Student: How does a nanobody grip a helical surface where charged glutamates lie among nonpolar side chains?

Tutor: It has to cover the nonpolar parts without stranding charges away from water. Our target is bacterial S-adenosylmethionine decarboxylase proenzyme. All structures and outcomes here come from computational prediction, not measurement.

Student: The target sequence is: MTFISMQFSKAATMPKGTHVIAELAGCNQEVLNNEELLREGLREAAQTASATVLSVHSHKFTPVGVTAFALLAESHISIHTWPELGYAAVDAFTCGQSMCTELAIESVAHALNSKNTKVITVKRGF

The starting binder, our first template, is: QVQLQESGGGLVQAGGSLRLSCAASGSPVSSYHATWYRQAPGKQREWVATMLPNGNLFYASSVEGRFTLSRDNAKNTVYLQMNSLKPEDTAVYYCNLGRNKKDYWGQGTQVTVSS

This is the structural model for those sequences.
């Protein structure tokens, strides 16, 4: 059996990234329904993670709930809220270092005063 | 370590004003998410106001227009100016500072608004 050995230029082509998925529980109901706080909280989280914000988009649902999304030069941060449950689902993919995305998540958790934050971290790039 | 001391509570008649202070030691308040909460007897803790590190301010609908959140970086203190106080504002008021994985609470200061 003959193997073809291929040289792989790892440094030149593979992106490195961290994708963090977070559950925020015990958040205040009125905070989770505050669209402007959530938008500005995402901007602050991006700043803390050393990311550049390109745009922020949001939608406030009836009767309650907000979805917000920050488009970053490095990727994104998003949040979906269930004020009636005190719950928010957050995800962030940014900058290729786990510290950056984890700082973004921690910033969002503080803005919402989350009582319990569960985090799952996935490394991206080969 | 950050330690917080709330002060400025007391007894006031309806329509009056109080200013609460949350003095911090050990780290600049401007680097924290600063939040005031309140809790009346037998009730859940209620959000009052939040200041983001960049200075953006947000208020609960029950206090907007009457309460003003501010900070003095030289004194390392966050303030809650409470005007047009109502009996419904009677509660223990708590200051919270959060950053990274750390979350600091004061011991609380009592505000009592009599009719």
């Amino acid at each position: 059996m003959t193997f073809i050995s291929m040289q792989f230029s790892k440094a030149a082509t593979m992106p490195k990234g961290t994708h963090v998925i977070a559950e925020l529980a015990g958040c205040n109901q009125e905070v989770l329904n505050n669209e402007e706080l959530l938008r500005e909280g995402l901007r602050e989280a991006a700043q803390t993670a050393s990311a550049t914000v390109l745009s922020v988009h949001s939608h406030k649902f009836t009767p309650v709930g907000v979805t917000a999304f920050a488009l970053l030069a490095e990727s994104h941060i998003s949040i979906h809220t269930w004020p009636e449950l005190g719950y928010a689902a957050v995800d962030a993919f940014t900058c290729g270092q786990s510290m950056c995305t984890e700082l973004a998540i921690e910033s969002v958790a503080h803005a919402l005063n989350s009582k319990n934050t569960k985090v799952i971290t996935v490394k991206r790039g080969f | 370590q950050v330690q917080l001391q709330e002060s400025g509570g007391g007894l006031v008649q309806a329509g009056g004003s109080l200013r609460l202070s949350c003095a911090a030691s050990g780290s600049p308040v401007s680097s924290y998410h600063a939040t005031w909460y309140r809790q009346a007897p037998g009730k859940q803790r209620e959000w009052v106001a939040t200041m983001l590190p960049n200075g953006n301010l947000f208020y609960a609908s029950s206090v907007e227009g009457r309460f003003t959140l501010s900070r003095d970086n030289a004194k390392n203190t966050v303030y809650l100016q409470m005007n047009s106080l109502k009996p419904e504002d009677t509660a223990v008021y708590y200051c919270n500072l959060g950053r990274n994985k750390k979350d600091y609470w004061g011991q609380g200061t009592q505000v009592t608004v009599s009719s």

Numbering runs sequentially along each chain, without an antibody scheme. What happens with Pro53Arg/Lys101Gly? The binder's Pro53, in CDR2, rests on target Glu44, and its Lys101, in CDR3, lies against target Glu106.

Tutor: The modelled interface deteriorates sharply, and the candidate has no reliable placement. Both edits may loosen their loops, but their effects cannot be separated.

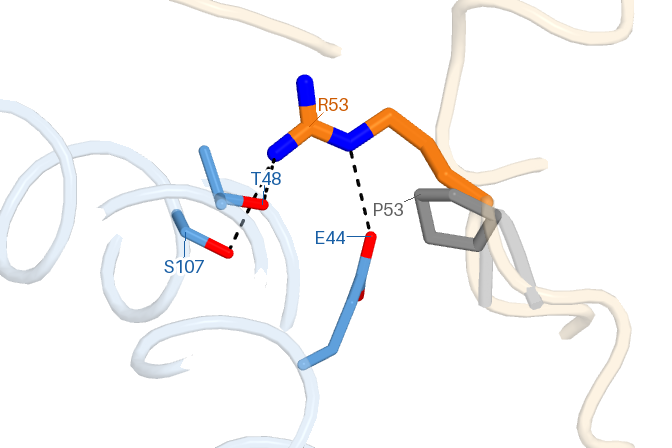
Pro53Arg near target Glu44, Thr48 and Ser107, with the old side chain gray, the new one orange and target residues blue. In every panel, a dashed line is a polar contact in that particular model; the description keeps to bonds found in a majority of the models.

Student: What about Ser31Arg/Asn100Gly? Ser31 in CDR1 has no lasting target contact, while the Asn100 backbone hydrogen-bonds to target His110.

Tutor: The modelled interface improves greatly, making this the template. Gly100 keeps the backbone bond, Arg31 finds no steady partner, and binder Lys101 trades packing on target Glu106 for a salt bridge with target Glu102. Glycine may let CDR3 settle more comfortably, though neither edit is tested alone.

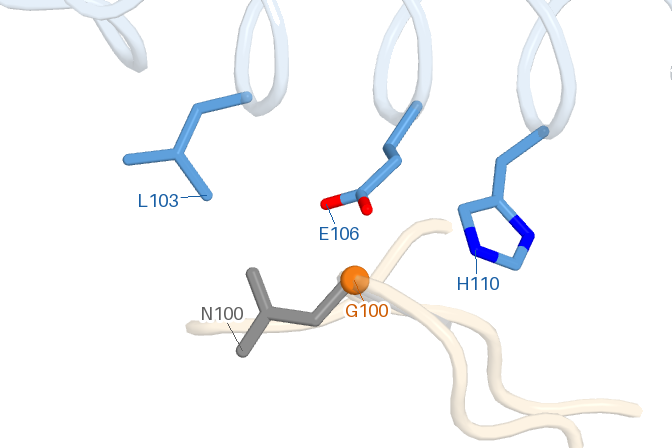
Asn100Gly with target Leu103, Glu106 and His110.

Student: And Leu52Tyr? This CDR2 leucine sits against target Glu40.

Tutor: A large deterioration follows, leaving the binding mode uncertain. The rigid ring or its hydroxyl may be hard to accommodate in these surroundings.

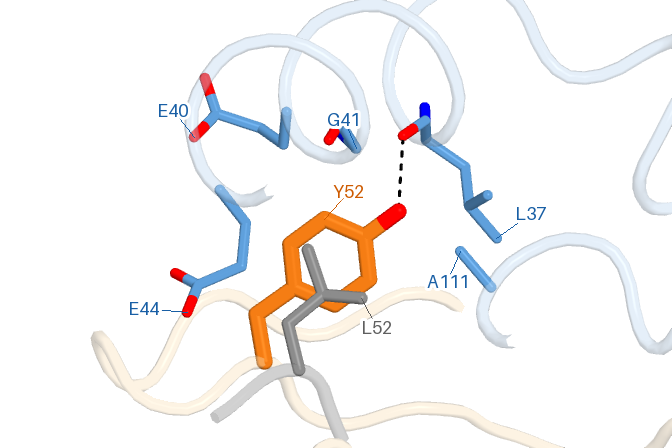
Leu52Tyr with target Leu37, Glu40, Gly41, Glu44 and Ala111.

Student: How does Asn56Lys fare? Asn56, also in CDR2, hydrogen-bonds to target Glu40.

Tutor: The modelled interface improves, and Lys56 joins the template. It lies along Glu40 without forming a salt bridge. Its positive charge plausibly suits the acidic neighborhood even so.

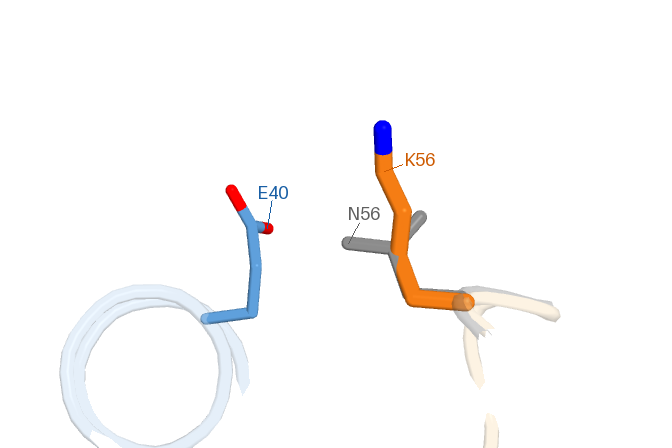
Asn56Lys beside target Glu40.

Student: Consider Pro53Thr/Gly98Thr. Pro53 leans on target Glu44, and Gly98 in CDR3 just grazes target His110.

Tutor: The modelled interface deteriorates badly, with no dependable docking. Proline restrains a backbone, whereas glycine permits unusual bends, so either replacement could disturb a loop.

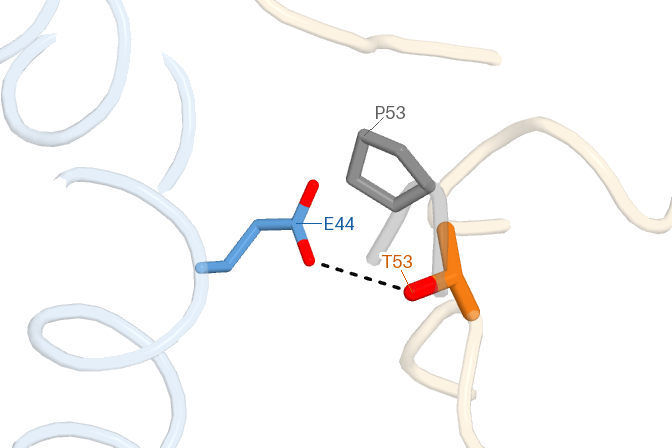
Pro53Thr beside target Glu44.

Student: What about Lys101Leu? In the current template, this lysine forms a salt bridge with target Glu106.

Tutor: The deterioration is large. Leu101 still touches Glu106 but cannot pair with its charge, which suggests that this acidic patch needs more than a nonpolar cover.

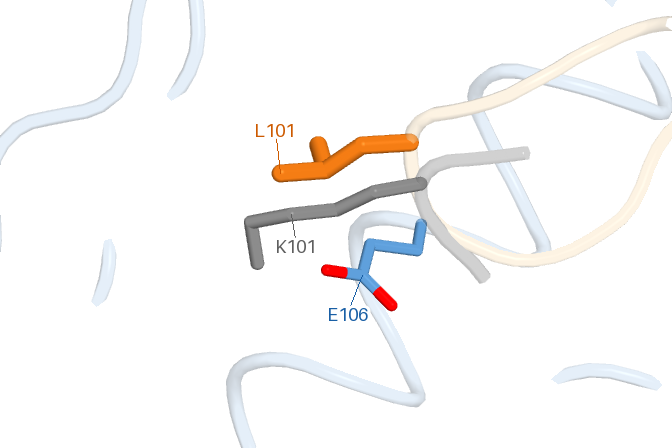
Lys101Leu beside target Glu106.

Student: Does Phe58Tyr change much? The CDR2 ring lies across target Glu36, Leu37 and Glu40.

Tutor: The modelled interface deteriorates heavily, and no trustworthy arrangement emerges. Only a hydroxyl is added, so perhaps it crowds the helix or loses water without finding a partner.

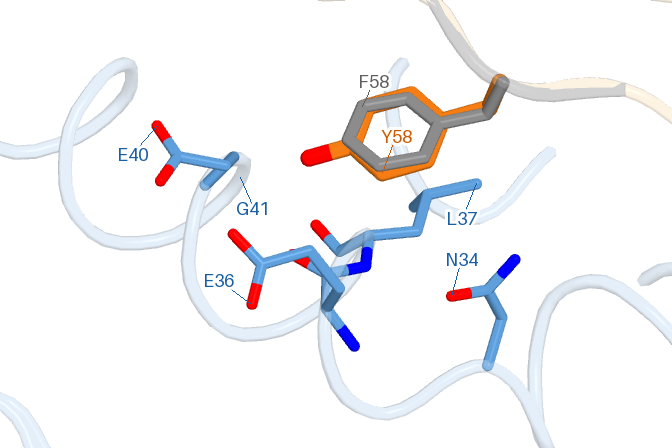
Phe58Tyr laid onto the template's pose, with target Asn34, Glu36, Leu37, Glu40 and Gly41.

Student: And Lys56Arg/Gly98Phe? Lys56 rests on target Glu40, and Gly98 brushes target His110.

Tutor: Here the modelled interface deteriorates greatly, and the binder shifts. Arg56 forms a salt bridge with target Glu36, and Phe98 meets target Ser107 and His110. Binder His33 loses its hydrogen bond to the Ser107 backbone and its contacts with target His110 and Ala111, joining binder Arg99 at target Glu44. The new ring may displace it, although the arginine could contribute.

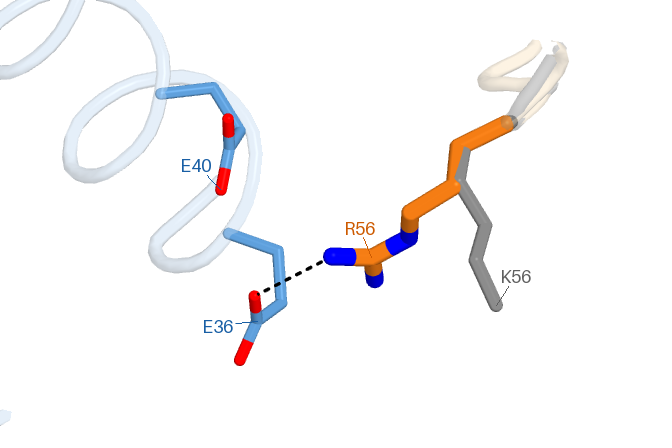
Lys56Arg with target Glu36 and Glu40, the old binder laid onto the new pose.

Student: What does Gly98Thr do alone, given the glycine's faint contact with target His110?

Tutor: It is enough for a large deterioration. Thr98 presses on His110, and binder Asn54 gains packing on target Glu44. However, binder Arg99 loses its backbone bond to His110, and Lys101 loses its salt bridge with target Glu106. A side chain here probably distorts CDR3.

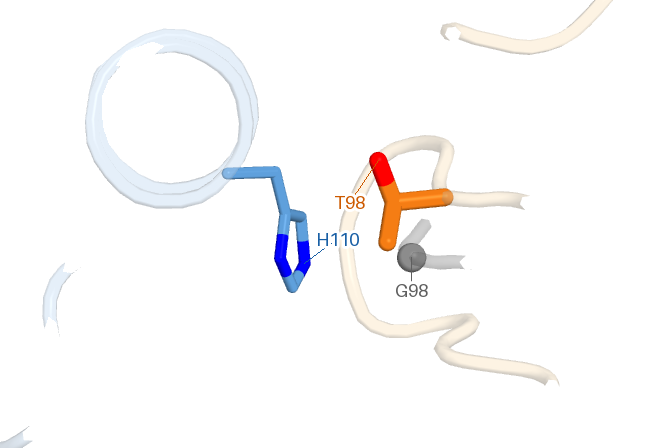
Gly98Thr beside target His110.

Student: Take Asn54Ser/Phe58Tyr. Asn54 in CDR2 has a backbone hydrogen bond with target Glu44, and Phe58 covers target Glu36, Leu37 and Glu40.

Tutor: The modelled interface deteriorates markedly. Ser54 hardly reaches Glu44, Tyr58 keeps only Leu37 and Glu40, and binder Lys56 comes away from Glu40. Since the tyrosine is damaging alone, the serine's share is unclear.

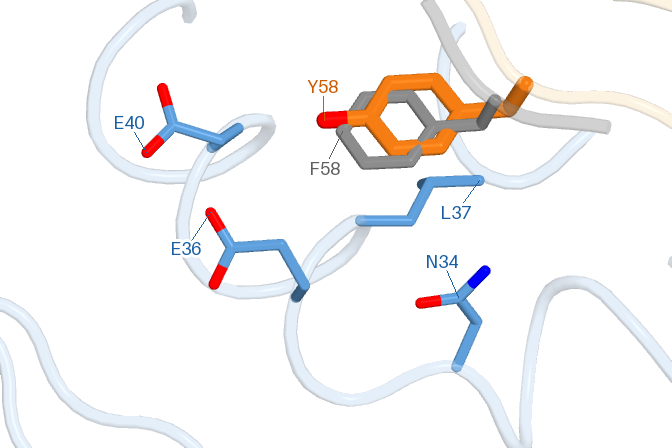
Phe58Tyr with target Asn34, Glu36, Leu37 and Glu40.

Student: How about Leu52Ile/Gly98Arg? Leu52 touches target Glu40, while Gly98 skims target His110.

Tutor: The modelled interface deteriorates severely, and the binder's position is unresolved. That fits a need for glycine at 98, but isoleucine's branching near the backbone might also interfere.

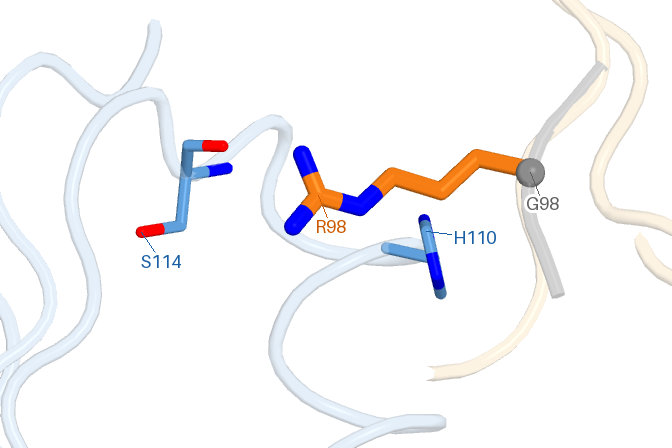
Gly98Arg laid onto the template's pose, with target His110 and Ser114.

Student: What of Leu52Arg, where the leucine contacts target Glu40?

Tutor: This brings a steep deterioration and no credible pose. A nearby glutamate does not guarantee a salt bridge, and arginine's charge may face nonpolar surface instead.

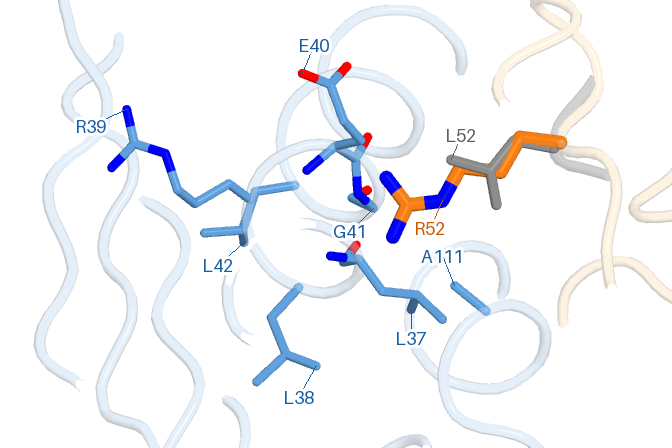
Leu52Arg laid onto the template's pose, with target Leu37 through Leu42 and Ala111.

Student: And Phe58Leu, replacing the ring over target Glu36, Leu37 and Glu40?

Tutor: The modelled interface deteriorates drastically, without a convincing placement. Leucine is nonpolar too, but probably lacks the reach and flat face to cover this stretch.

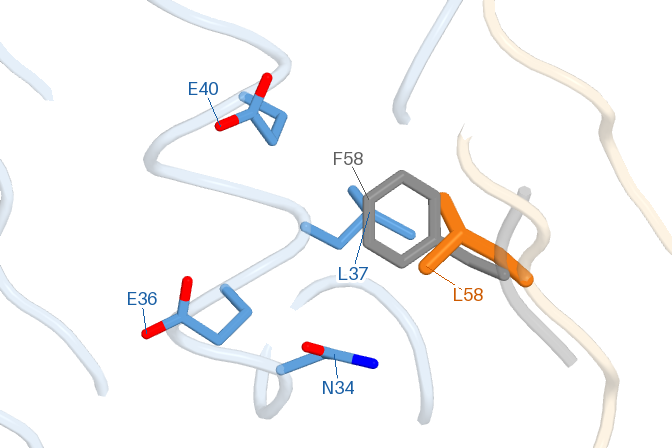
Phe58Leu with target Asn34, Glu36, Leu37 and Glu40.

Student: What happens with His33Met/Leu52Phe? His33 in CDR1 hydrogen-bonds to the target's Ser107 backbone and touches Ser107, His110 and Ala111. Leu52 rests on target Glu40.

Tutor: The modelled interface improves, and both edits enter the template. Met33 keeps His110 and Ala111, while Phe52 spans target Leu37, Glu40, Gly41, Glu44 and Ala111. Binder Asn54 switches its hydrogen bond from Glu44 to Glu40. Binder Arg99 gains a salt bridge with Glu44 and loses its backbone bond to His110, while binder Lys102 gains one. The bridge from Lys101 to target Glu106 disappears.

The ring seems to fill a nonpolar hollow between helices. Tyrosine's earlier result could reflect its hydroxyl or having His33 as a neighbor, so phenylalanine cannot take sole credit.

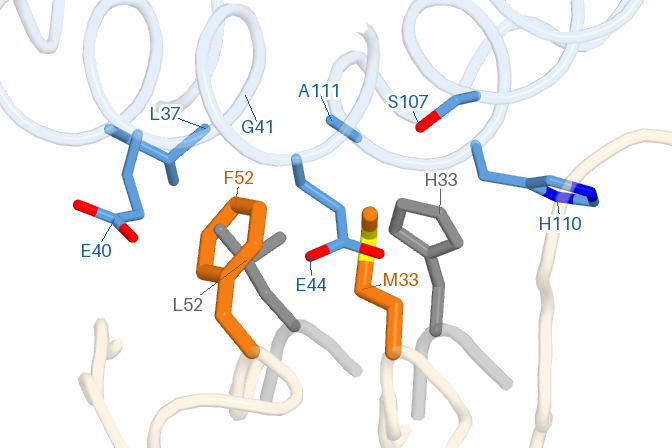
His33Met/Leu52Phe with target Leu37, Glu40, Gly41, Glu44, Ser107, His110 and Ala111.

Student: How does Phe58Leu/Asp103Glu fare? Phe58 covers target Glu36, Leu37 and Glu40, and Asp103 in CDR3 lies against target His110.

Tutor: The modelled interface deteriorates, so the template stands. Binder Glu103 and Asn96 gain hydrogen bonds to His110, and Lys56 forms a salt bridge with Glu36. But Leu58 misses Glu40, Asn54 loses its bond there, and binder Phe52 and Trp47 leave target Ala111 and Asn28, respectively. Lost packing may outweigh the polar gains, though Glu103's own effect is unknown.

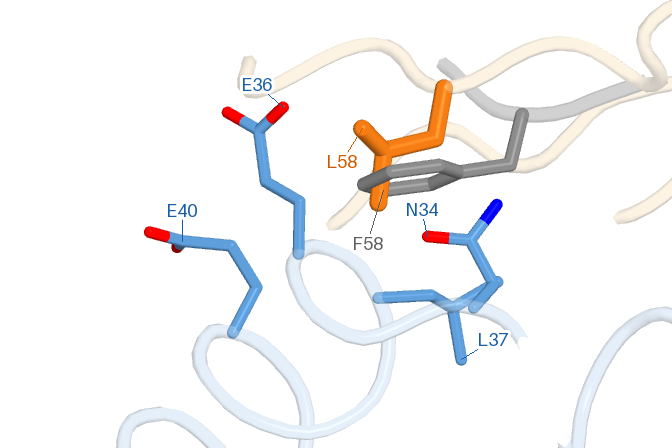
Phe58Leu beside target Asn34, Glu36, Leu37 and Glu40.

Student: Which design is best overall?

Tutor: The one carrying Ser31Arg/His33Met/Leu52Phe/Asn56Lys/Asn100Gly. Its modelled interface is greatly improved over the start and confidently predicted. Its sequence is: QVQLQESGGGLVQAGGSLRLSCAASGSPVSRYMATWYRQAPGKQREWVATMFPNGKLFYASSVEGRFTLSRDNAKNTVYLQMNSLKPEDTAVYYCNLGRGKKDYWGQGTQVTVSS

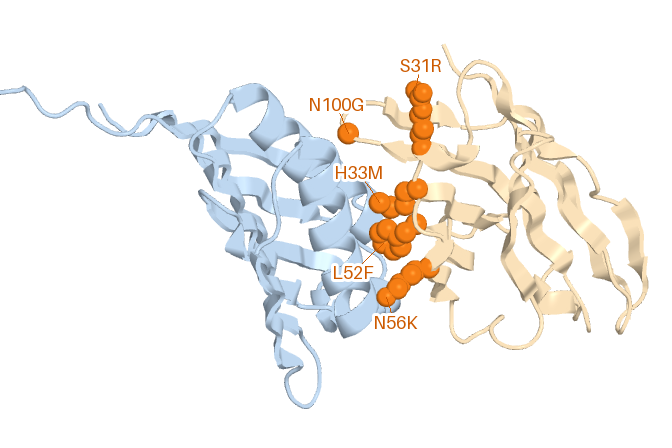
The final complex, with the target pale blue, the binder pale orange and side chains that differ from the start as orange spheres.

Student: So what does this target want from a binder?

Tutor: The predictions favor nonpolar cover over target Leu37, Gly41 and Ala111 and along Glu40, supplied by binder Phe58 and Phe52 paired with Met33. Around that, they favor positive side chains near target glutamates: Lys56 by Glu40, Arg99 by Glu44 and Lys101 by Glu102. Binder Gly98 and Gly100 appear to help the CDR3 backbone bond to target His110.

The framework contributes too, although no edit tests it: binder Trp47 covers target Asn28, Val31 and Leu37, while Tyr37 and Ser61 hydrogen-bond to target Asn113 and Glu30, respectively.

In the binder, the predictions disfavor tyrosine or arginine at 52, tyrosine or leucine at 58, leucine at 101 and added bulk at 98. Pro53 seems worth keeping, though it is only replaced alongside other edits.